User: The target is glutaredoxin: MKVEIYGIPENVHKCYGCIEAQKLLKEKGIEYVFYPVLKEAKNDLGFEYDRPRIQELAKRARQRSLAFQYPRIFVDEKLIGGYLQLKQLIGD
The starting nanobody, numbered sequentially like the target, is: QVQLVESGGGLVQAGGSLRLSCTASGRTDDIVDMAWFRQAPGKERDRVSAIMLLTGLDWYHDSVKGRFTISRDNAKNTVYLQMNSLKPEDTAVYYCAAVNIDSESTEGFELYWGQGTQVTVSS

A model of the two together, with the target as the first chain:
């Protein structure tokens, strides 16, 4: 099982789904890769979107728009959705 | 092109409340974030609160935590700032901002601003 999470890092916003997805995978002993889609920045907004990463996500999700809910979770290269879908797949 | 229209500003006594609204129109499909900023005379513009539109994740400046609440109505392309327990130091022009990450752009993101709405809190 190969799991990849596109999500919001905790140092920028508290993304409940992103946090809970990682906790669940750790509890189940499942390795995963976390791809942050934004980072802290010293600008008016306080953060900066990782446009190349989000363009990659859009291509993999077959979505024209770069506007996403987060997290976006892939299992074995297949988009399954967010935390609730991951919990349905592997949770108790 | 995105246009932002703020409303709800005004004069209020200390301890009072106001609710600001900001409605986005135009090319709104790629708006990912909306935020409230404020600028008092002679001071730099500060970020007050922000919300990610599709996730509902919010952020607050420490000086307003517990007093201000940002919310969204995606069906109306509108965000709100509920401001409670207002203090004279909250007096400022409040600006709505929107972050667009257009699939056609090759650079970062675009930031759009409203014209601002005055909030005055009298002691």
């Amino acid at each position: 099982m190969k799991v990849e999470i596109y999500g919001i890092p905790e140092n920028v916003h508290k993304c409940y789904g992103c946090i809970e997805a990682q906790k669940l995978l750790k509890e189940k002993g499942i390795e995963y890769v976390f791809y942050p889609v934004l980072k802290e920045a010293k600008n008016d907004l306080g953060f900066e979107y990782d446009r190349p990463r989000i363009q990659e996500l859009a291509k993999r999700a077959r979505q024209r728009s770069l506007a996403f809910q987060y997290p976006r979770i892939f299992v074995d290269e297949k988009l399954i959705g967010g935390y609730l879908q991951l919990k349905q797949l592997i949770g108790d | 092109q995105v246009q932002l229209v703020e409303s709800g500003g005004g004069l209020v006594q200390a301890g009072g409340s106001l609710r600001l609204s900001c409605t986005a129109s135009g090319r709104t499909d790629d708006i990912v974030d909306m935020a409230w900023f404020r600028q008092a005379p002679g001071k730099e513009r500060d970020r007050v609160s922000a919300i990610m539109l599709l996730t509902g994740l919010d952020w607050y400046h420490d000086s307003v935590k517990g007093r201000f609440t940002i919310s969204r109505d995606n069906a109306k392309n509108t965000v709100y700032l509920q401001m409670n327990s207002l203090k004279p130091e909250d007096t400022a022009v409040y600006y709505c901002a929107a972050v667009n990450i257009d699939s056609e752009s090759t650079e970062g993101f675009e930031l759009y601003w409203g014209q601002g709405t005055q909030v005055t809190v009298s002691s």

Reply: All structures and binding outcomes here come from computer modelling, not from measurement.

User: What happens with Thr55 to Asp in the nanobody's CDR2?

Reply: Computed binding goes down. Thr55 rests against the target's Gln69 and Tyr70, and the Asp variant cannot be placed reliably. A charged carboxylate may be costly to bury there.

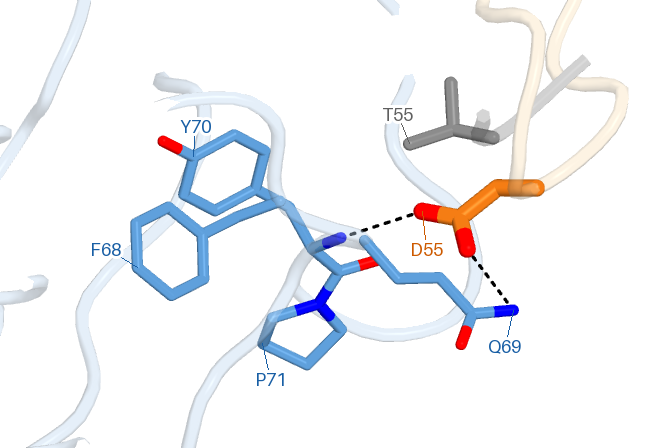
Thr55 to Asp near target Gln69 and Tyr70, with the old side chain gray, the new one orange and target residues blue. Here and below, any dashes link polar atoms that lie close in one sampled model; the discussion ignores those that don't recur across predictions.

User: And Val32 to Phe in CDR1, together with Leu57 to Tyr in CDR2?

Reply: The pair comes out behind in the prediction. In the baseline, Val32 meets target Tyr49 and Ala67, and Leu57 meets target Cys15. The variant's position is uncertain. Either ring could be too bulky, but their effects cannot be separated.

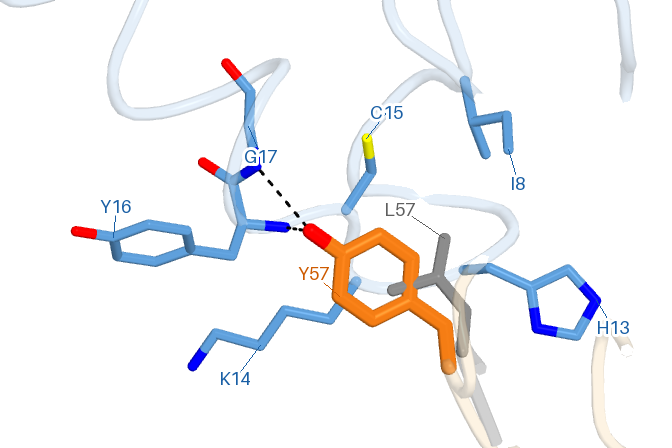
Leu57 to Tyr near target His13, Lys14 and Cys15.

User: What about Met52 to Leu in CDR2?

Reply: It is a predicted loss. Met52 lies against target Ile8 and His13, and with Leu no dependable pose emerges. Both side chains are hydrophobic, so shape may matter in these surroundings.

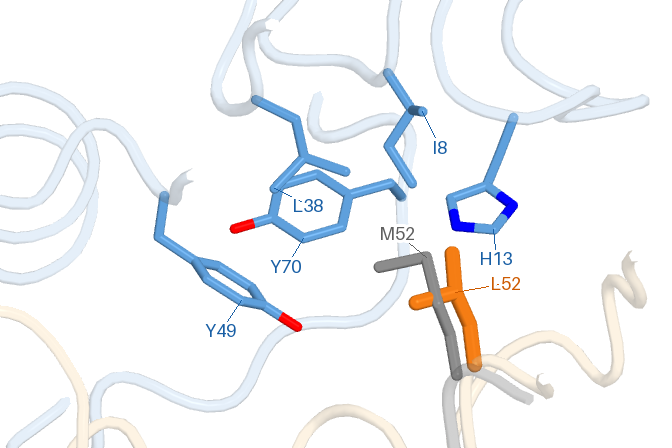
Met52 to Leu near target Ile8 and His13.

User: How does Val32 to Glu fare with Ile101 to Pro in CDR3?

Reply: The predicted effect is negative. Both original residues touch target Tyr49, with Val32 also reaching Ala67 and Ile101 reaching Leu66. The variant has no trustworthy placement. Glu brings charge to a nonpolar patch and Pro constrains the loop, so either could be responsible.

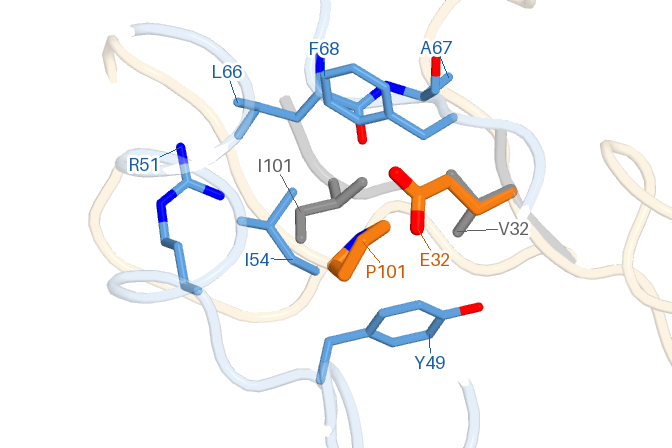
Val32 to Glu and Ile101 to Pro, laid onto the baseline's pose, near target Tyr49, Leu66 and Ala67.

User: What does Met52 to Tyr do?

Reply: It is predicted to be damaging. Met's contacts with target Ile8 and His13 give way to an unresolved binding arrangement. A rigid ring may fit poorly where a flexible chain sat.

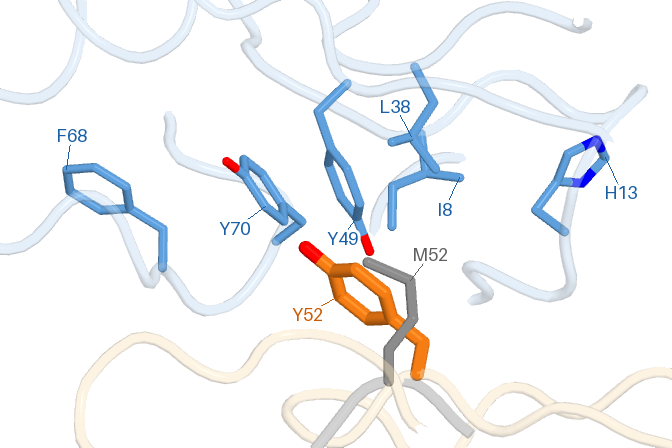
Met52 to Tyr near target Ile8, His13 and Leu38.

User: And Ser103 to Gln in CDR3?

Reply: Computed binding stays about level. Ser touches target Leu66. The longer Gln keeps that contact, leans on target Arg64 and hydrogen bonds to its backbone, yet this brings no clear benefit. The baseline keeps Ser.

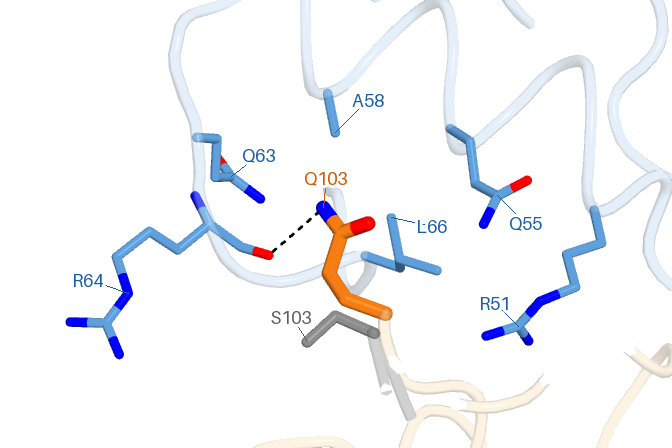
Ser103 to Gln near target Arg64 and Leu66.

User: What about Leu57 to Ser with Trp59 to Arg, both in CDR2?

Reply: This variant comes out ahead in the prediction and becomes the baseline. Leu57 touched target Cys15, whereas Ser hydrogen bonds to target His13 and the backbone of Lys14. Trp59 only grazed His13, while Arg lies against it and bonds to the backbone of target Val12. Elsewhere, the binder gains hydrogen bonds to target Arg51, Ser65 and Leu66 and sheds some packing. Polar groups seem to suit the target's His13 loop, though neither swap can be credited alone.

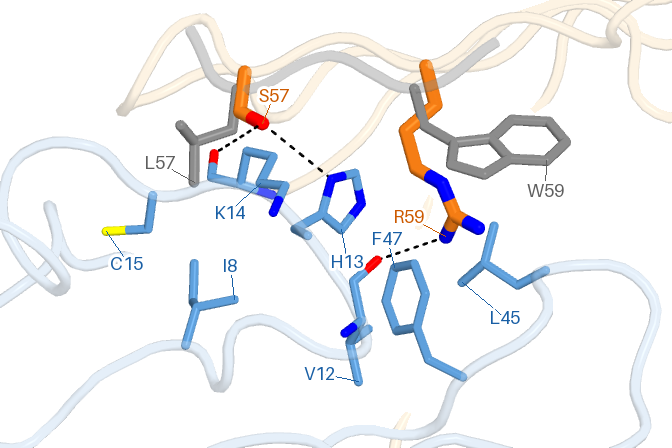
Leu57 to Ser and Trp59 to Arg near target Val12, His13 and Lys14.

User: How about Asp33 to Val in CDR1?

Reply: Computed binding goes up, and Val33 is carried forward. Asp hydrogen bonded to target Tyr49, while Val sits against target Phe47. The binder's framework also engages more, with Phe37 reaching target Leu45 and Arg47 reaching target Asn43 and Asp44, although binder Asp29, Asp30 and Ser57 lose hydrogen bonds. A nonpolar side chain probably suits this aromatic surface better than a charge.

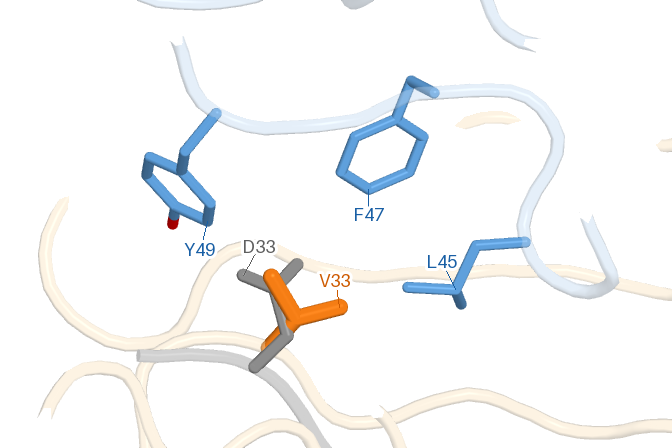
Asp33 to Val near target Leu45, Phe47 and Tyr49.

User: What does Met52 to Leu do on this baseline?

Reply: Here it is a predicted gain, and it joins the baseline. Met by now touches target Ile8, His13, Leu38 and Tyr49. Leu keeps the first three and trades Tyr49 for Phe47, which binder Ala50 and Arg59 now also contact. The same swap came out behind earlier, so its value evidently depends on the intervening swaps, perhaps because they reshape the surroundings of target Phe47.

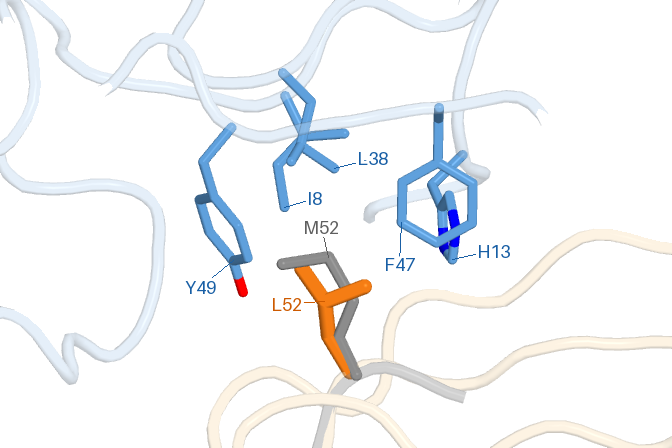
Met52 to Leu near target Ile8, His13, Leu38 and Phe47.

User: And Asp30 to Leu in CDR1?

Reply: Computed binding drops sharply. Asp30 only brushes target Ser65, yet the Leu variant cannot be positioned with confidence. So slight a contact does not explain the loss.

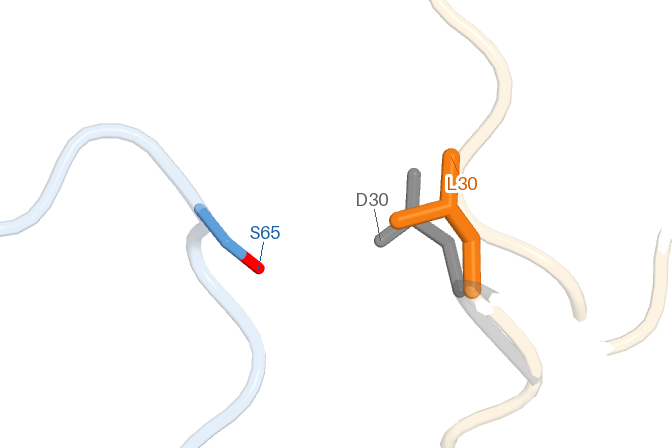
Asp30 to Leu, laid onto the baseline's pose, near target Ser65.

User: What about Ala35 to Met in CDR1 plus Leu54 to Trp in CDR2?

Reply: The predicted effect is strongly negative. Ala35 sits at the fringe of target Leu45, and Leu54 nestles against target Ala67, Phe68 and Gln69. No reliable pose is found for the variant. Both swaps add bulk, so crowding at either site is plausible.

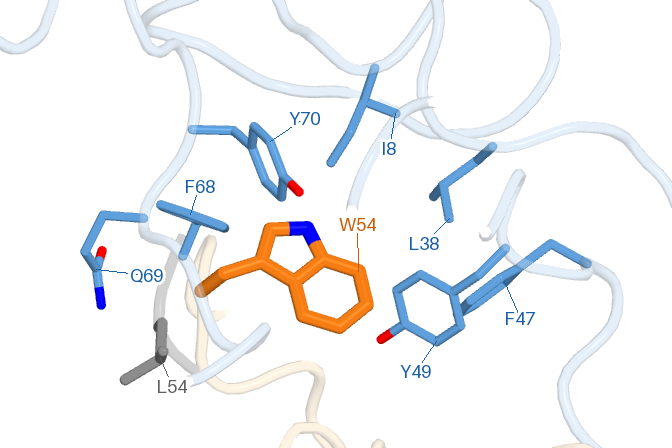
Leu54 to Trp near target Phe68, Gln69 and Tyr70.

User: How does Thr55 to Ser fare?

Reply: It falls behind in the prediction. Thr hydrogen bonds to the backbone of target Tyr70 and presses against Tyr70 and Ile8. Ser retains the bond but loses the packing, and a new bond from binder Ser57 to target Lys14 does not compensate. Together with the Asp result, this suggests that Thr's methyl group matters alongside its hydroxyl.

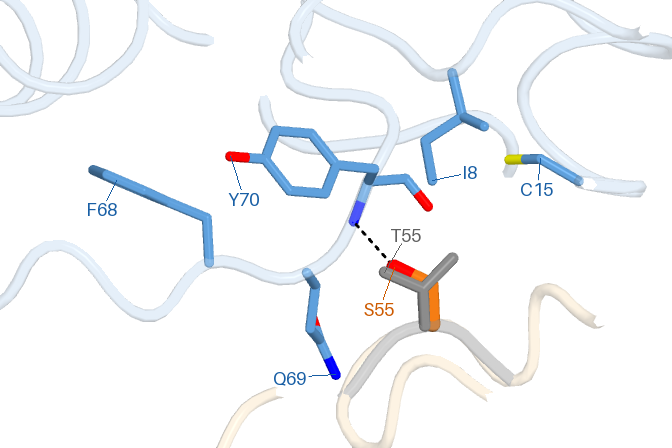
Thr55 to Ser near target Ile8 and Tyr70.

User: And Asp58 to Asn in CDR2?

Reply: The swap is predicted to be tolerated, with little change, and is not adopted. Both residues hydrogen bond to target Lys14 backbone to backbone, so the charge appears dispensable.

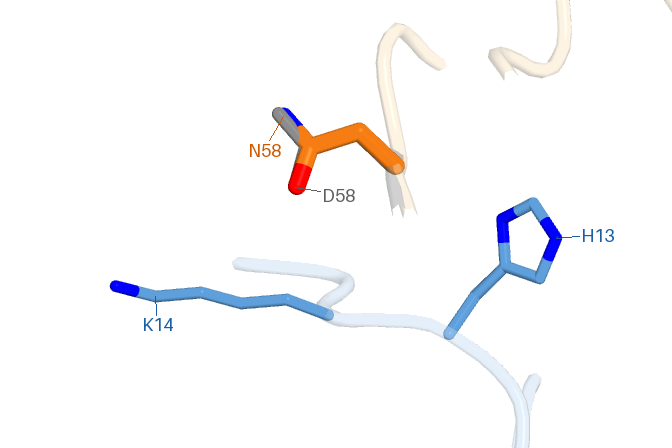
Asp58 to Asn near target His13 and Lys14.

User: What about Asp58 to Thr?

Reply: The prediction is essentially unchanged, and Asp stays. Thr makes the same main-chain bond to target Lys14, which probably explains why the side chain matters so little.

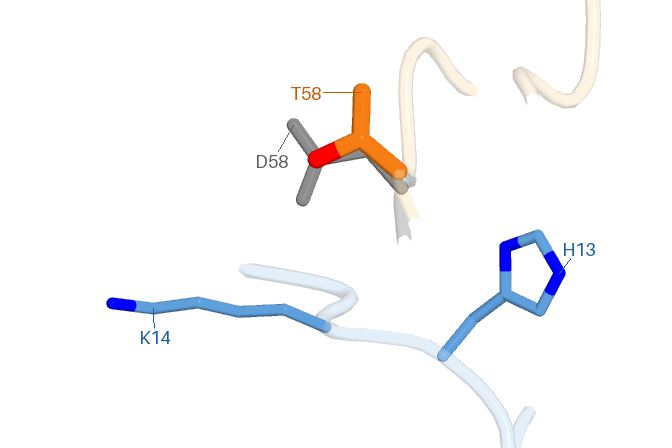
Asp58 to Thr near target His13 and Lys14.

User: What happens with Val99 to Ala in CDR3?

Reply: It is predicted to be advantageous and enters the baseline. Val only skims target Leu45, and Ala has no lasting target contact. However, binder Val33 now reaches Leu45, and binder Ser57 gains packing and a hydrogen bond with target His13, while contacts with target Leu38 and Ile54 fade. The benefit may be indirect, with the smaller residue letting its neighbors settle.

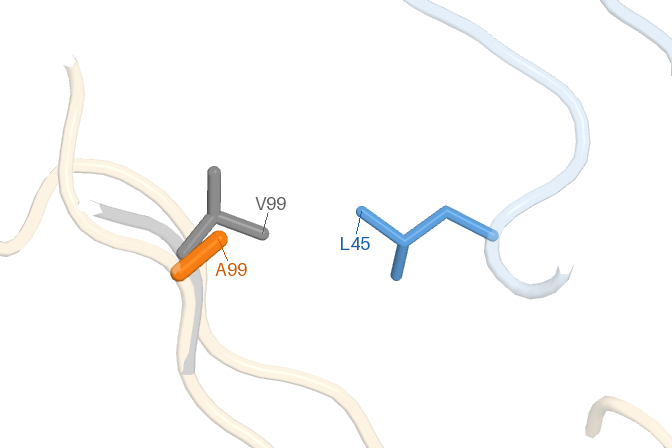
Val99 to Ala near target Leu45.

User: And Leu54 to Gly?

Reply: That is a large predicted loss. Leu fits against target Ala67, Phe68 and Gln69, whereas Gly makes only glancing contact with this loop. Binder Thr55 also loses its bond to target Tyr70, and new hydrogen bonds elsewhere do not make up the difference. Removing the side chain probably leaves a gap and loosens CDR2.

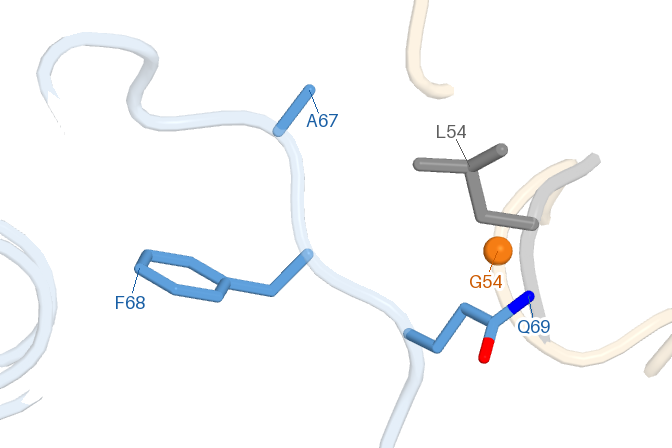
Leu54 to Gly near target Ala67, Phe68 and Gln69.

User: What about Ser57 to Thr?

Reply: The variant comes out far behind in the prediction. Ser hydrogen bonds to target His13 through both backbone and side chain, and tucks against His13 and Cys15. With Thr, the pose becomes uncertain. The hydroxyl is still present, so the added branch may disturb the local geometry.

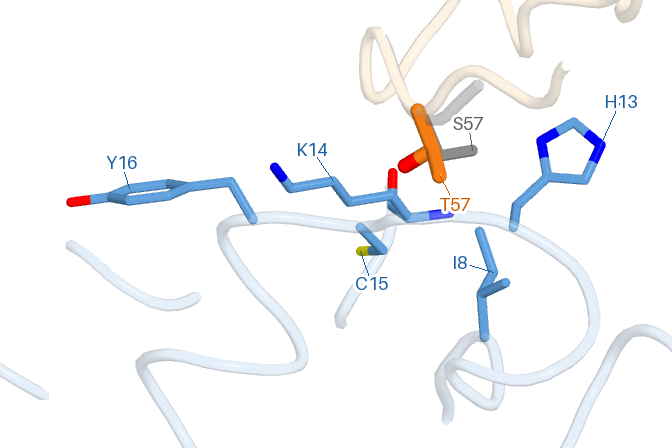
Ser57 to Thr, laid onto the baseline's pose, near target His13, Lys14 and Cys15.

User: Which design is best overall?

Reply: The best combines Asp33 to Val, Met52 to Leu, Leu57 to Ser, Trp59 to Arg and Val99 to Ala. It is far ahead of the start in computed binding, with a confidently modelled interface.

Its sequence is: QVQLVESGGGLVQAGGSLRLSCTASGRTDDIVVMAWFRQAPGKERDRVSAILLLTGSDRYHDSVKGRFTISRDNAKNTVYLQMNSLKPEDTAVYYCAAANIDSESTEGFELYWGQGTQVTVSS

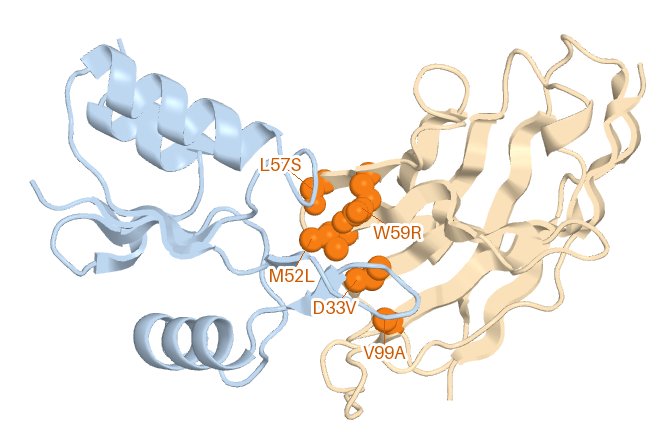
The whole final complex, with the target pale blue, the binder pale orange and side chains that differ from the start as orange spheres.

User: What does this target want from a binder?

Reply: The predictions favor nonpolar cover over target Leu45, Phe47 and Tyr49, supplied by binder Val32, Val33, Phe37, Leu52, Ile101 and Phe109, with a small Ala at binder position 99. Leu at 52 is favored only in the later surroundings. Along the target's Ala67 to Tyr70 loop, they favor Leu54 for packing and Thr55 for both packing and a hydrogen bond.

Around target His13, they favor polar partners: binder Ser57 and Arg59, the latter also forming a salt bridge with target Glu40. Binder position 58 bonds through its backbone and accepts Asp, Asn or Thr. In the final model, binder Arg47 also bonds to the target backbone from Asn43 to Leu45, and binder Glu104 pairs with target Arg51.

On the binder, the predictions argue against Leu at 30, Tyr at 52, Gly at 54, Asp or Ser at 55, and Thr at 57. Large aromatics at 32, 54 and 57, Glu32, Met35 and Pro101 are also suspect, though each appears only in a paired swap.